Side-chain swaps in a minibinder against a bacterial GFA family protein

The site on this bacterial GFA family protein posed a problem of mixed chemistry: acidic and basic side chains lay among polar groups and exposed backbone, with few large hydrophobic residues to cover. An 87-residue minibinder had to pack against this surface while replacing the hydrogen bonds it would otherwise make with water. The structures and the changes in binding described here all came from computation, not experiment.

Target sequence: MERGIRRRSGGEDMPGGHCLCGQLCFEARGAPRWVSYCHCASCRRHAASPVTCFVNFARDEVVFRGERTTFASSPEVTRSHCARCGTPIAYETAKRPQEIDLYLGAFDAPEAFEPQGHAFFEERIAWFDTRDELPRK

Starting binder: GKEYYDPESNNYRNIIRNLREAPKIAPKYSLEELEEQIKLSERFIKFLEKDLEYQEFKDEEHRKLAEEALEAAKKLLKLFKELKKAQ

Predicted complex (target, then binder):
């Protein structure tokens, strides 16, 4: 069966993004609740990166189109990526069950989402430093 | 009608999993966390109710998953409210 990616409008207040190959995309229908760096080892491993950055939304504000593969990395945490190209897309936790964290790097306009702090700073790679004055937690 | 690849089925299964795991953690929420999750739960229930009313489902299994998600969301909201009263 043929499948079309839902139209992504150029309308304001609807940030969106996609995976590297384009088949998995998302729209966020509201303002982010927060934006944060994450230094935790699991997030670094999932993204294969020295640090990650998440943009948090209420779950009802995010719609996915395309095939998203999920992985339960712990009883509480589900991570997801594009089923075709593997681009990491999202983090969800039962601690915040009606929220979703989207990787900043997957957004079409990632510059719109300035981090407000650093989560899990104690797990950071020691030589990695952003040299900002944001709260370190 | 619309022809979609079925990411919505996968979305509901993941949603259901999260909502069914949350009760194991909820007794540890602070009052502030609990109040925020109640607010978000009420929004999410309305979102799922709209899905069931207006979304064209791929098949009956897809619709049943949306119904399960709504049921799990309502159960979780009830638990949150009970926990809030106990504090």
């Amino acid at each position: 069966m043929e499948r079309g990616i839902r139209r992504r409008s150029g309308g304001e207040d609807m940030p969106g993004g996609h995976c590297l190959c384009g088949q998995l995309c998302f729209e966020a229908r509201g303002a982010p609740r927060w934006v944060s760096y994450c230094h935790c080892a699991s997030c670094r491993r999932h993204a294969a990166s020295p640090v990650t950055c998440f943009v948090n939304f209420a779950r009802d504000e995010v719609v996915f189109r395309g095939e998203r593969t999920t992985f339960a990395s712990s009883p509480e945490v589900t991570r997801s990526h594009c089923a075709r190209c593997g681009t990491p897309i999202a983090y969800e936790t039962a601690k915040r069950p009606q929220e979703i964290d989207l990787y900043l790097g997957a957004f079409d306009a990632p510059e719109a989402f300035e981090p407000q702090g650093h989560a899990f700073f104690e797990e950071r790679i020691a030589w990695f430093d952003t040299r900002d004055e944001l709260p370190r937690k | 009608g619309k022809e979609y690849y079925d990411p919505e089925s996968n979305n509901y299964r993941n949603i259901i999993r999260n909502l069914r795991e949350a009760p194991k953690i909820a007794p540890k929420y602070s009052l502030e966390e609990l109040e925020e999750q109640i607010k978000l739960s009420e929004r999410f229930i309305k979102f799922l109710e709209k899905d069931l009313e207006y979304q064209e489902f791929k098949d009956e299994e897809h619709r049943k998953l949306a119904e399960e998600a709504l049921e799990a969301a309502k159960k979780l909201l009830k638990l949150f409210k009970e926990l809030k009263k106990a504090q």

Initially, the binder's first helix lay along target T78, E92, A94 and P97, its second met target R33, D60, E61, Q98 and E99, and its third touched target P97. Each round made swaps in the parent sequence, the best binder up to that point.

Round 1 combined N18->R in the first helix with F47->G in the second, and predicted binding was greatly reduced. N18 had grazed target E92 and its neighbors, while F47 had packed against target D60. The variant could not be docked reliably. Glycine removes the ring and favors helices poorly, either of which may have mattered.

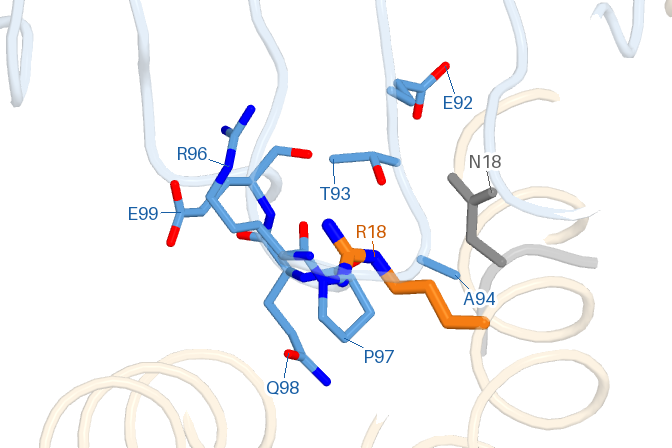
N18->R overlaid on the parent's pose near target E92, A94 and P97, with the old side chain gray, the new one orange and target residues blue. Only one of the repeated predictions is pictured each time, with dashes for its possible hydrogen bonds; some don't hold up in repeat predictions, and the text doesn't count them.

In round 2, R17->N and F44->Y scored below the parent sequence. R17, in the first helix, had hydrogen-bonded to target T78 and the S74 backbone; F44, in the second, had covered target R59, D60 and Q98. No dependable pose emerged. Asparagine may have been too short for arginine's partners, and tyrosine's hydroxyl hard to accommodate.

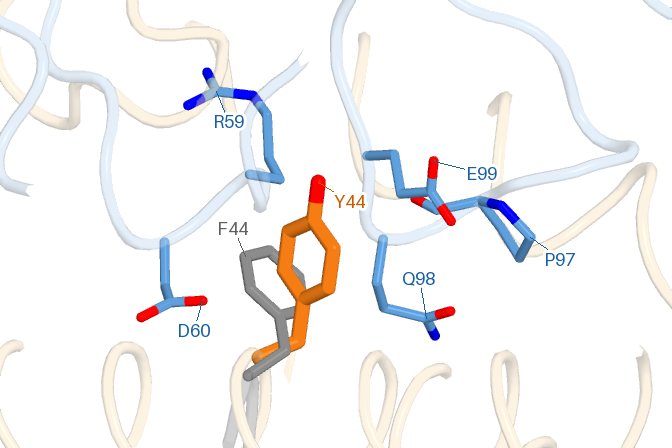
F44->Y overlaid on the parent's pose near target R59, D60 and Q98.

Round 3 paired E21->Y with L40->A and was expected to hurt badly. E21, in the first helix, had only brushed target P75 and A94, whereas L40, in the second, had packed against target E99. The variant's placement was uncertain, but alanine would probably have left that packing space empty.

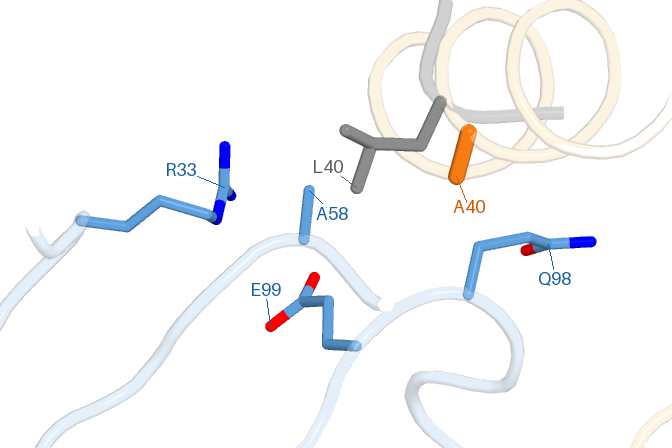
L40->A overlaid on the parent's pose near target R33 and E99.

E8->S and A22->L, in round 4, were predicted to diminish binding. E8, in the N-terminal loop, had scarcely met target F64, while A22, in the first helix, had rested against target A94 and P97. Leucine may have crowded that spot, though no reliable pose was available to show it.

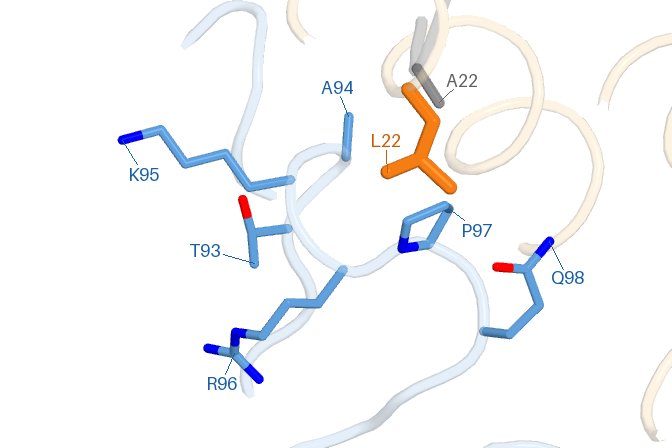
A22->L overlaid on the parent's pose near target A94 and P97.

Round 5 made L19->M and E21->R in the first helix, and predicted binding improved. Both original residues had been marginal contacts. Flexible M19 now packed against target Q98, and R21 hydrogen-bonded to target T78, in a region whose acidic E76 and E92 plausibly suited arginine better than glutamate. The binder also shifted, bringing its I15 onto target R59 and drawing its N14 off target T70. Both swaps entered the parent sequence.

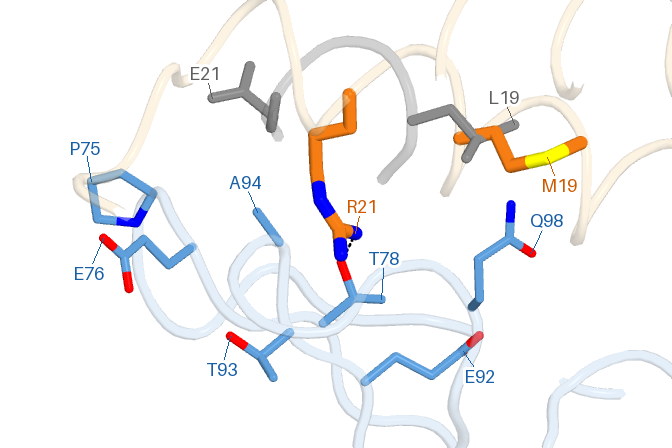
E21->R and L19->M with target T78, E92 and Q98.

With P7->W and N18->H, the round 6 variant was expected to be a much weaker binder. P7, in the N-terminal loop, had packed against target R65, and N18 had by then formed a hydrogen bond to target E92. Without a trustworthy pose, the loss could not be assigned to either swap.

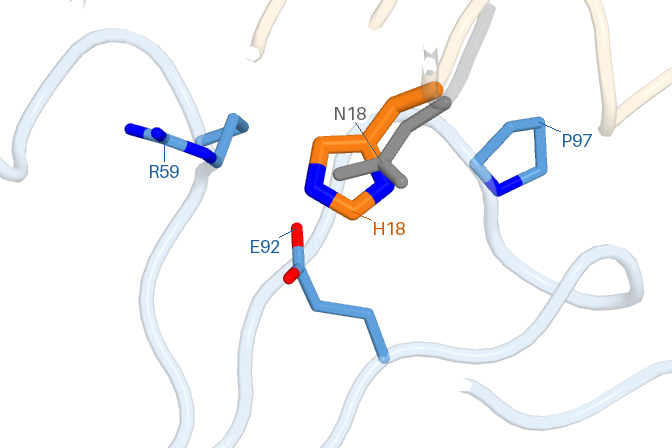
N18->H overlaid on the parent's pose near target R59, E92 and P97.

Round 7 joined Y5->F to P7->W in the N-terminal loop and scored far above the parent sequence. F5 packed against target E67, which Y5 had only skimmed. W7 kept the contact with target R65, offering a broad aromatic face of the kind that suits arginine. Both swaps were retained, and tryptophan's presence here pointed to N18->H as the likelier liability in round 6.

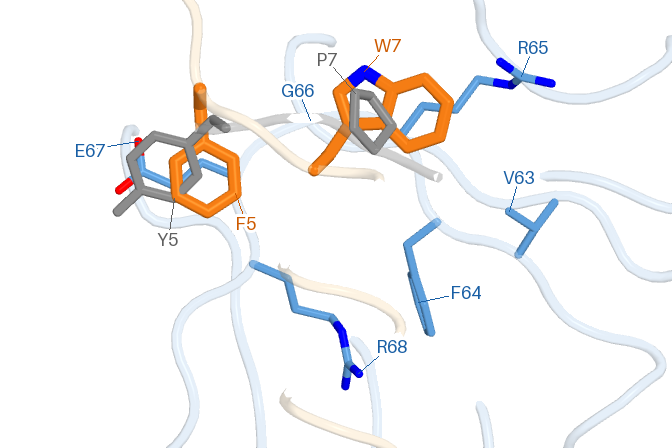
P7->W and Y5->F with target R65 and E67.

In round 8, M19->L and F80->Y sharply reduced predicted binding. M19 had packed against target Q98, and F80, in the third helix, against target P97. The complex was not modelled with confidence. Leucine had previously made little contact at position 19, and the added hydroxyl may have fitted poorly beside the proline.

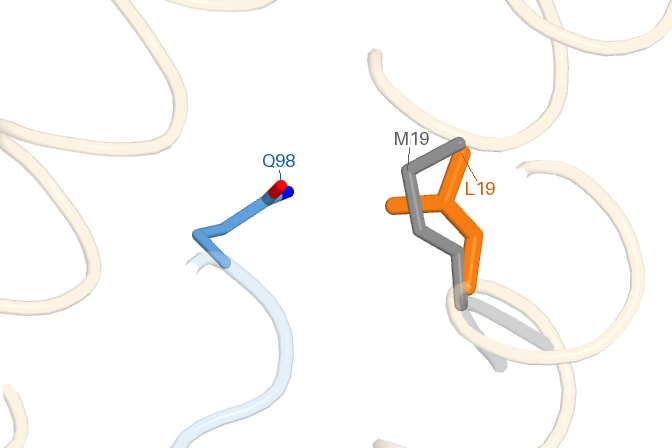
M19->L overlaid on the parent's pose near target Q98.

N18->H and R43->K were expected to hurt greatly in round 9. N18 had bonded to target E92, and R43, in the second helix, had formed salt bridges with target D60 and E61. No reliable pose was found. Lysine keeps the charge but lacks the broad guanidinium group that can span neighboring carboxylates.

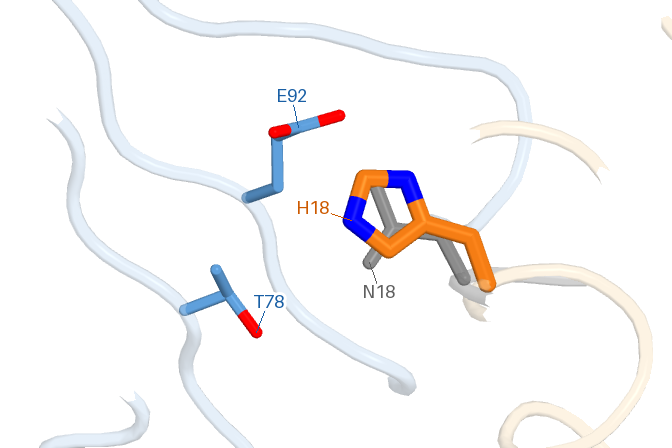
N18->H overlaid on the parent's pose near target T78 and E92.

Round 10 coupled N18->H with S41->T and scored far below the parent sequence. S41, in the second helix, had both packed against and hydrogen-bonded to target Q98. Threonine keeps the hydroxyl but adds a methyl group that may have crowded this contact, although the variant's placement was unresolved.

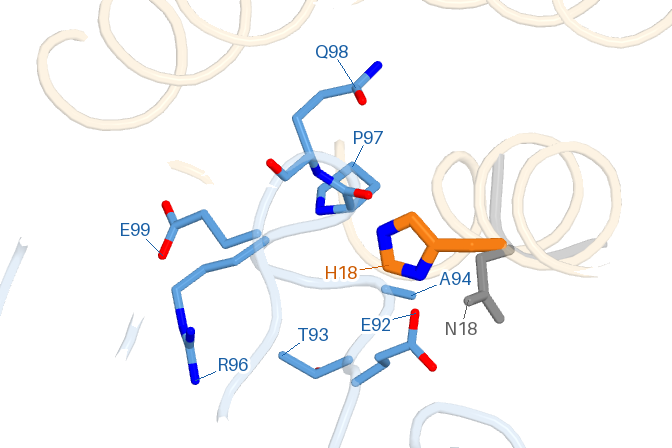
N18->H overlaid on the parent's pose near target E92, P97 and Q98.

For S41->T with R43->K in round 11, predicted binding again fell steeply. These swaps altered the partners of target Q98, D60 and E61, and no dependable pose resulted. Since N18 was intact, histidine could not explain every recent loss; at least one of these conservative swaps was apparently harmful too.

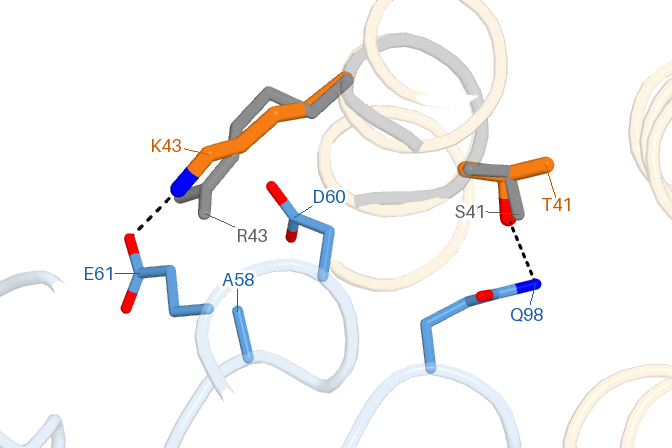
R43->K and S41->T with target D60, E61 and Q98.

Round 12 combined N18->H and M19->L, giving what was expected to be a far weaker binder. H18 packed against target E92 and T93 but lacked asparagine's hydrogen bond, and L19 only grazed target P97 and Q98. Binder P27, K28 and E33 also lost contact with target K95, suggesting that the disturbance spread beyond the swapped pair.

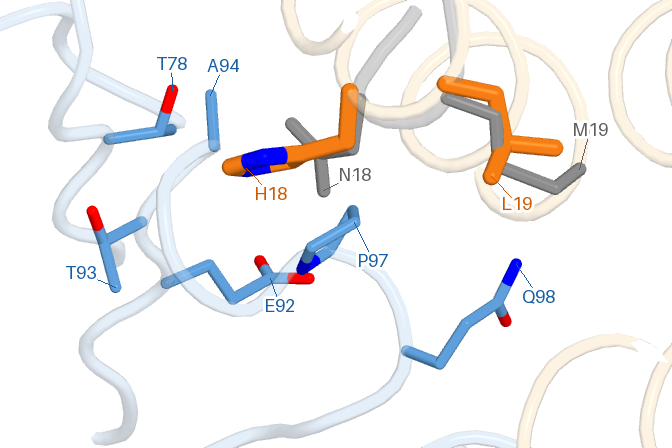
N18->H and M19->L with target E92, T93 and Q98.

In round 13, N11->D in the first helix and L76->V in the third were predicted to boost binding. N11 had hydrogen-bonded to the backbone of target F64; D11 instead formed a salt bridge with target R59. V76 largely gave up leucine's packing against target P97. The pose shifted: binder Y4 gained target M14 and R29, and binder D6 paired with that same arginine, while F5 and W7 left target E67 and R65. Better charge matching may have outweighed the lost packing. Both swaps were carried forward.

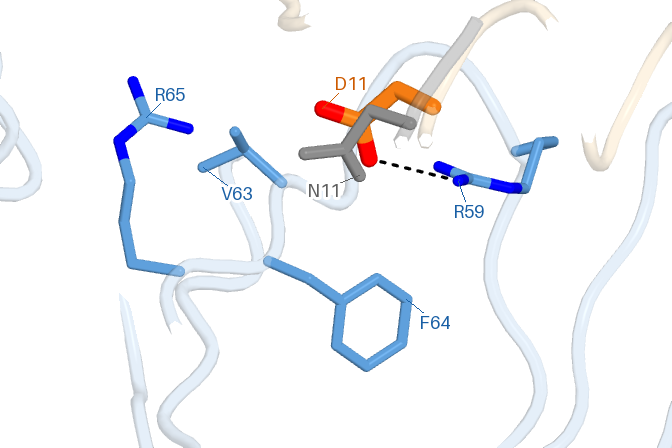
N11->D with target R59, F64 and R65.

Round 14 introduced E8->D and L40->V, which greatly diminished predicted binding. E8 had by then made a salt bridge with target R65, and L40 still packed against target E99. The pose was uncertain, but both swaps shortened a contacting side chain. As with alanine earlier, reach may have been lacking at position 40.

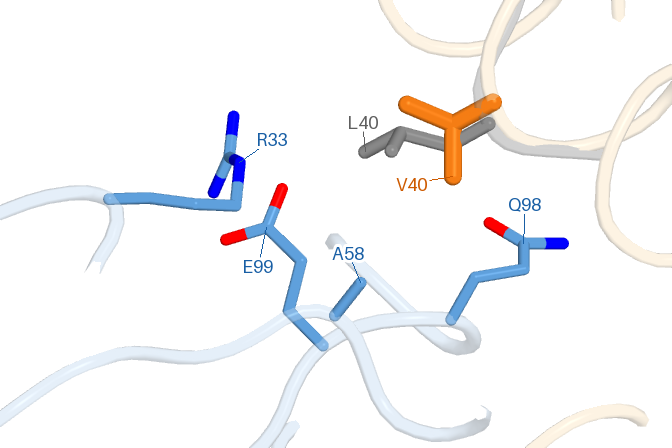
L40->V overlaid on the parent's pose near target R33 and E99.

Y4->Q and M19->W, in round 15, scored well below the parent sequence. Y4, in the N-terminal loop, had packed among target R7, R8, M14 and R29, whereas Q4 merely brushed R29. Binder D6 also lost its salt bridges to target R29 and R65. W19 improved on methionine's by then faint contact, packing against target P97 and Q98 and bonding to the P97 backbone, but this apparently did not offset the loop's losses.

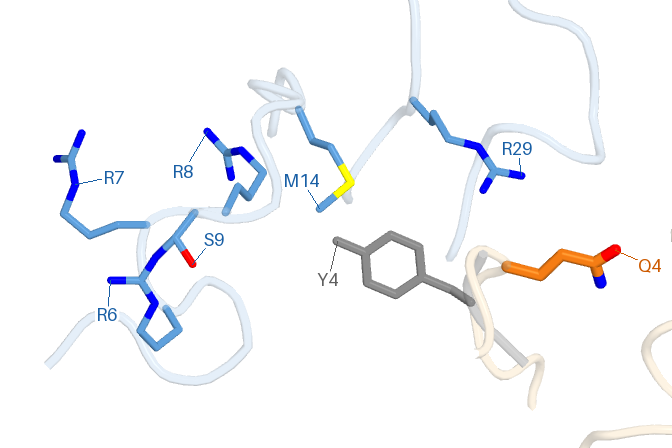
Y4->Q with target R7, R8, M14 and R29.

Round 16 made F44->L and F80->I, and predicted binding dropped markedly. L44 hardly reached target D60 and Q98, which F44 had covered, and I80 lost the packing against target P97. Binder Y4 and D6 also left target R29, although F5 moved onto it. The smaller aliphatic groups seemed unable to replace the rings.

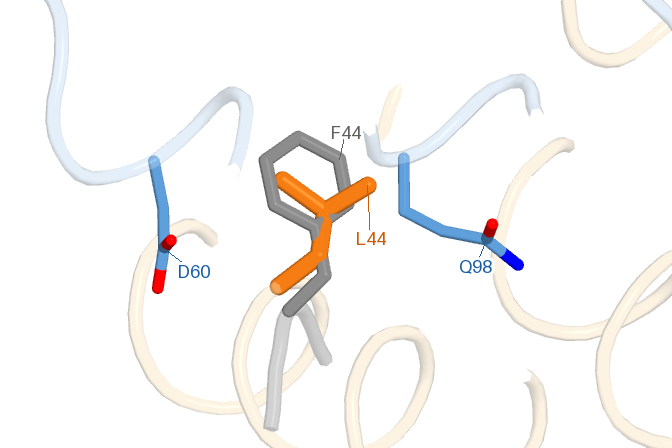
F44->L with target D60 and Q98.

In round 17, N18->W and R21->Y were expected to hurt severely. N18 had been bonding to the backbone of target T93 and A94 beside P97, and R21 to target T78. No reliable pose was obtained; bulky rings probably could not reproduce these polar contacts.

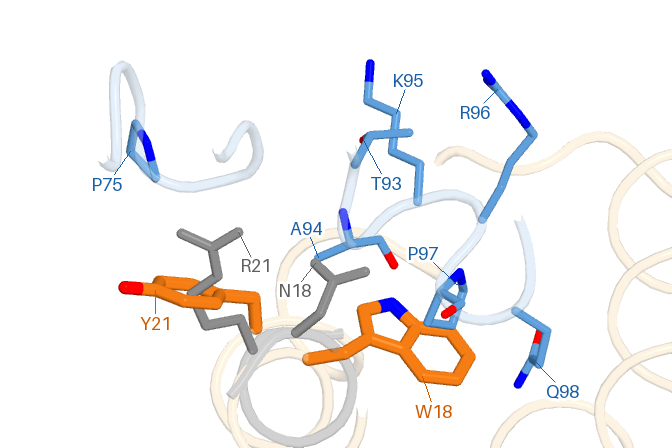
N18->W and R21->Y overlaid on the parent's pose near target P75, T93, A94 and P97.

The best design overall came from round 13 and carried Y5->F, P7->W, N11->D, L19->M, E21->R and L76->V. It had a confidently modelled interface and was expected to be a much stronger binder than the starting design.

Final binder: GKEYFDWESNDYRNIIRNMRRAPKIAPKYSLEELEEQIKLSERFIKFLEKDLEYQEFKDEEHRKLAEEALEAAKKVLKLFKELKKAQ

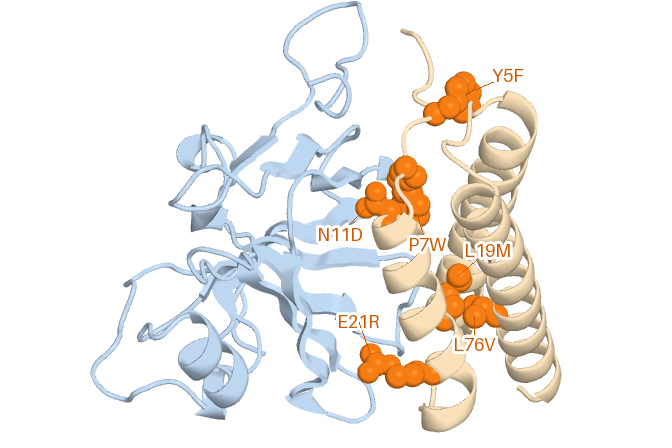
The final complex, with the target pale blue, the binder pale orange and side chains that differ from the start as orange spheres.

Because swaps came in pairs, individual preferences remained inferences. The predictions favored meeting the target's arginines with acids and aromatic rings: binder D6, E8 and D11 paired with target R29, R65 and R59, while Y4 and W7 packed against target R29 and R59, respectively. In the first helix, they favored a compact amide at position 18 for the target's T93 and A94 backbone, and arginine at 21 for target T78. In the second, they favored leucine at 40 against target E99, serine at 41 for target Q98, arginine at 43 for target D60 and E61, and phenylalanine at 44 and 47 over target D60. Binder F80 covered target P97.

The changes to avoid, by the same predictions, were larger side chains at position 18, tyrosine at 21, shorter side chains at 8 and 40, and replacement of the rings at 4, 44, 47 and 80. Even swaps that preserved charge or a hydroxyl accompanied large predicted losses, suggesting that this site required the right reach and shape as well as the right chemical group.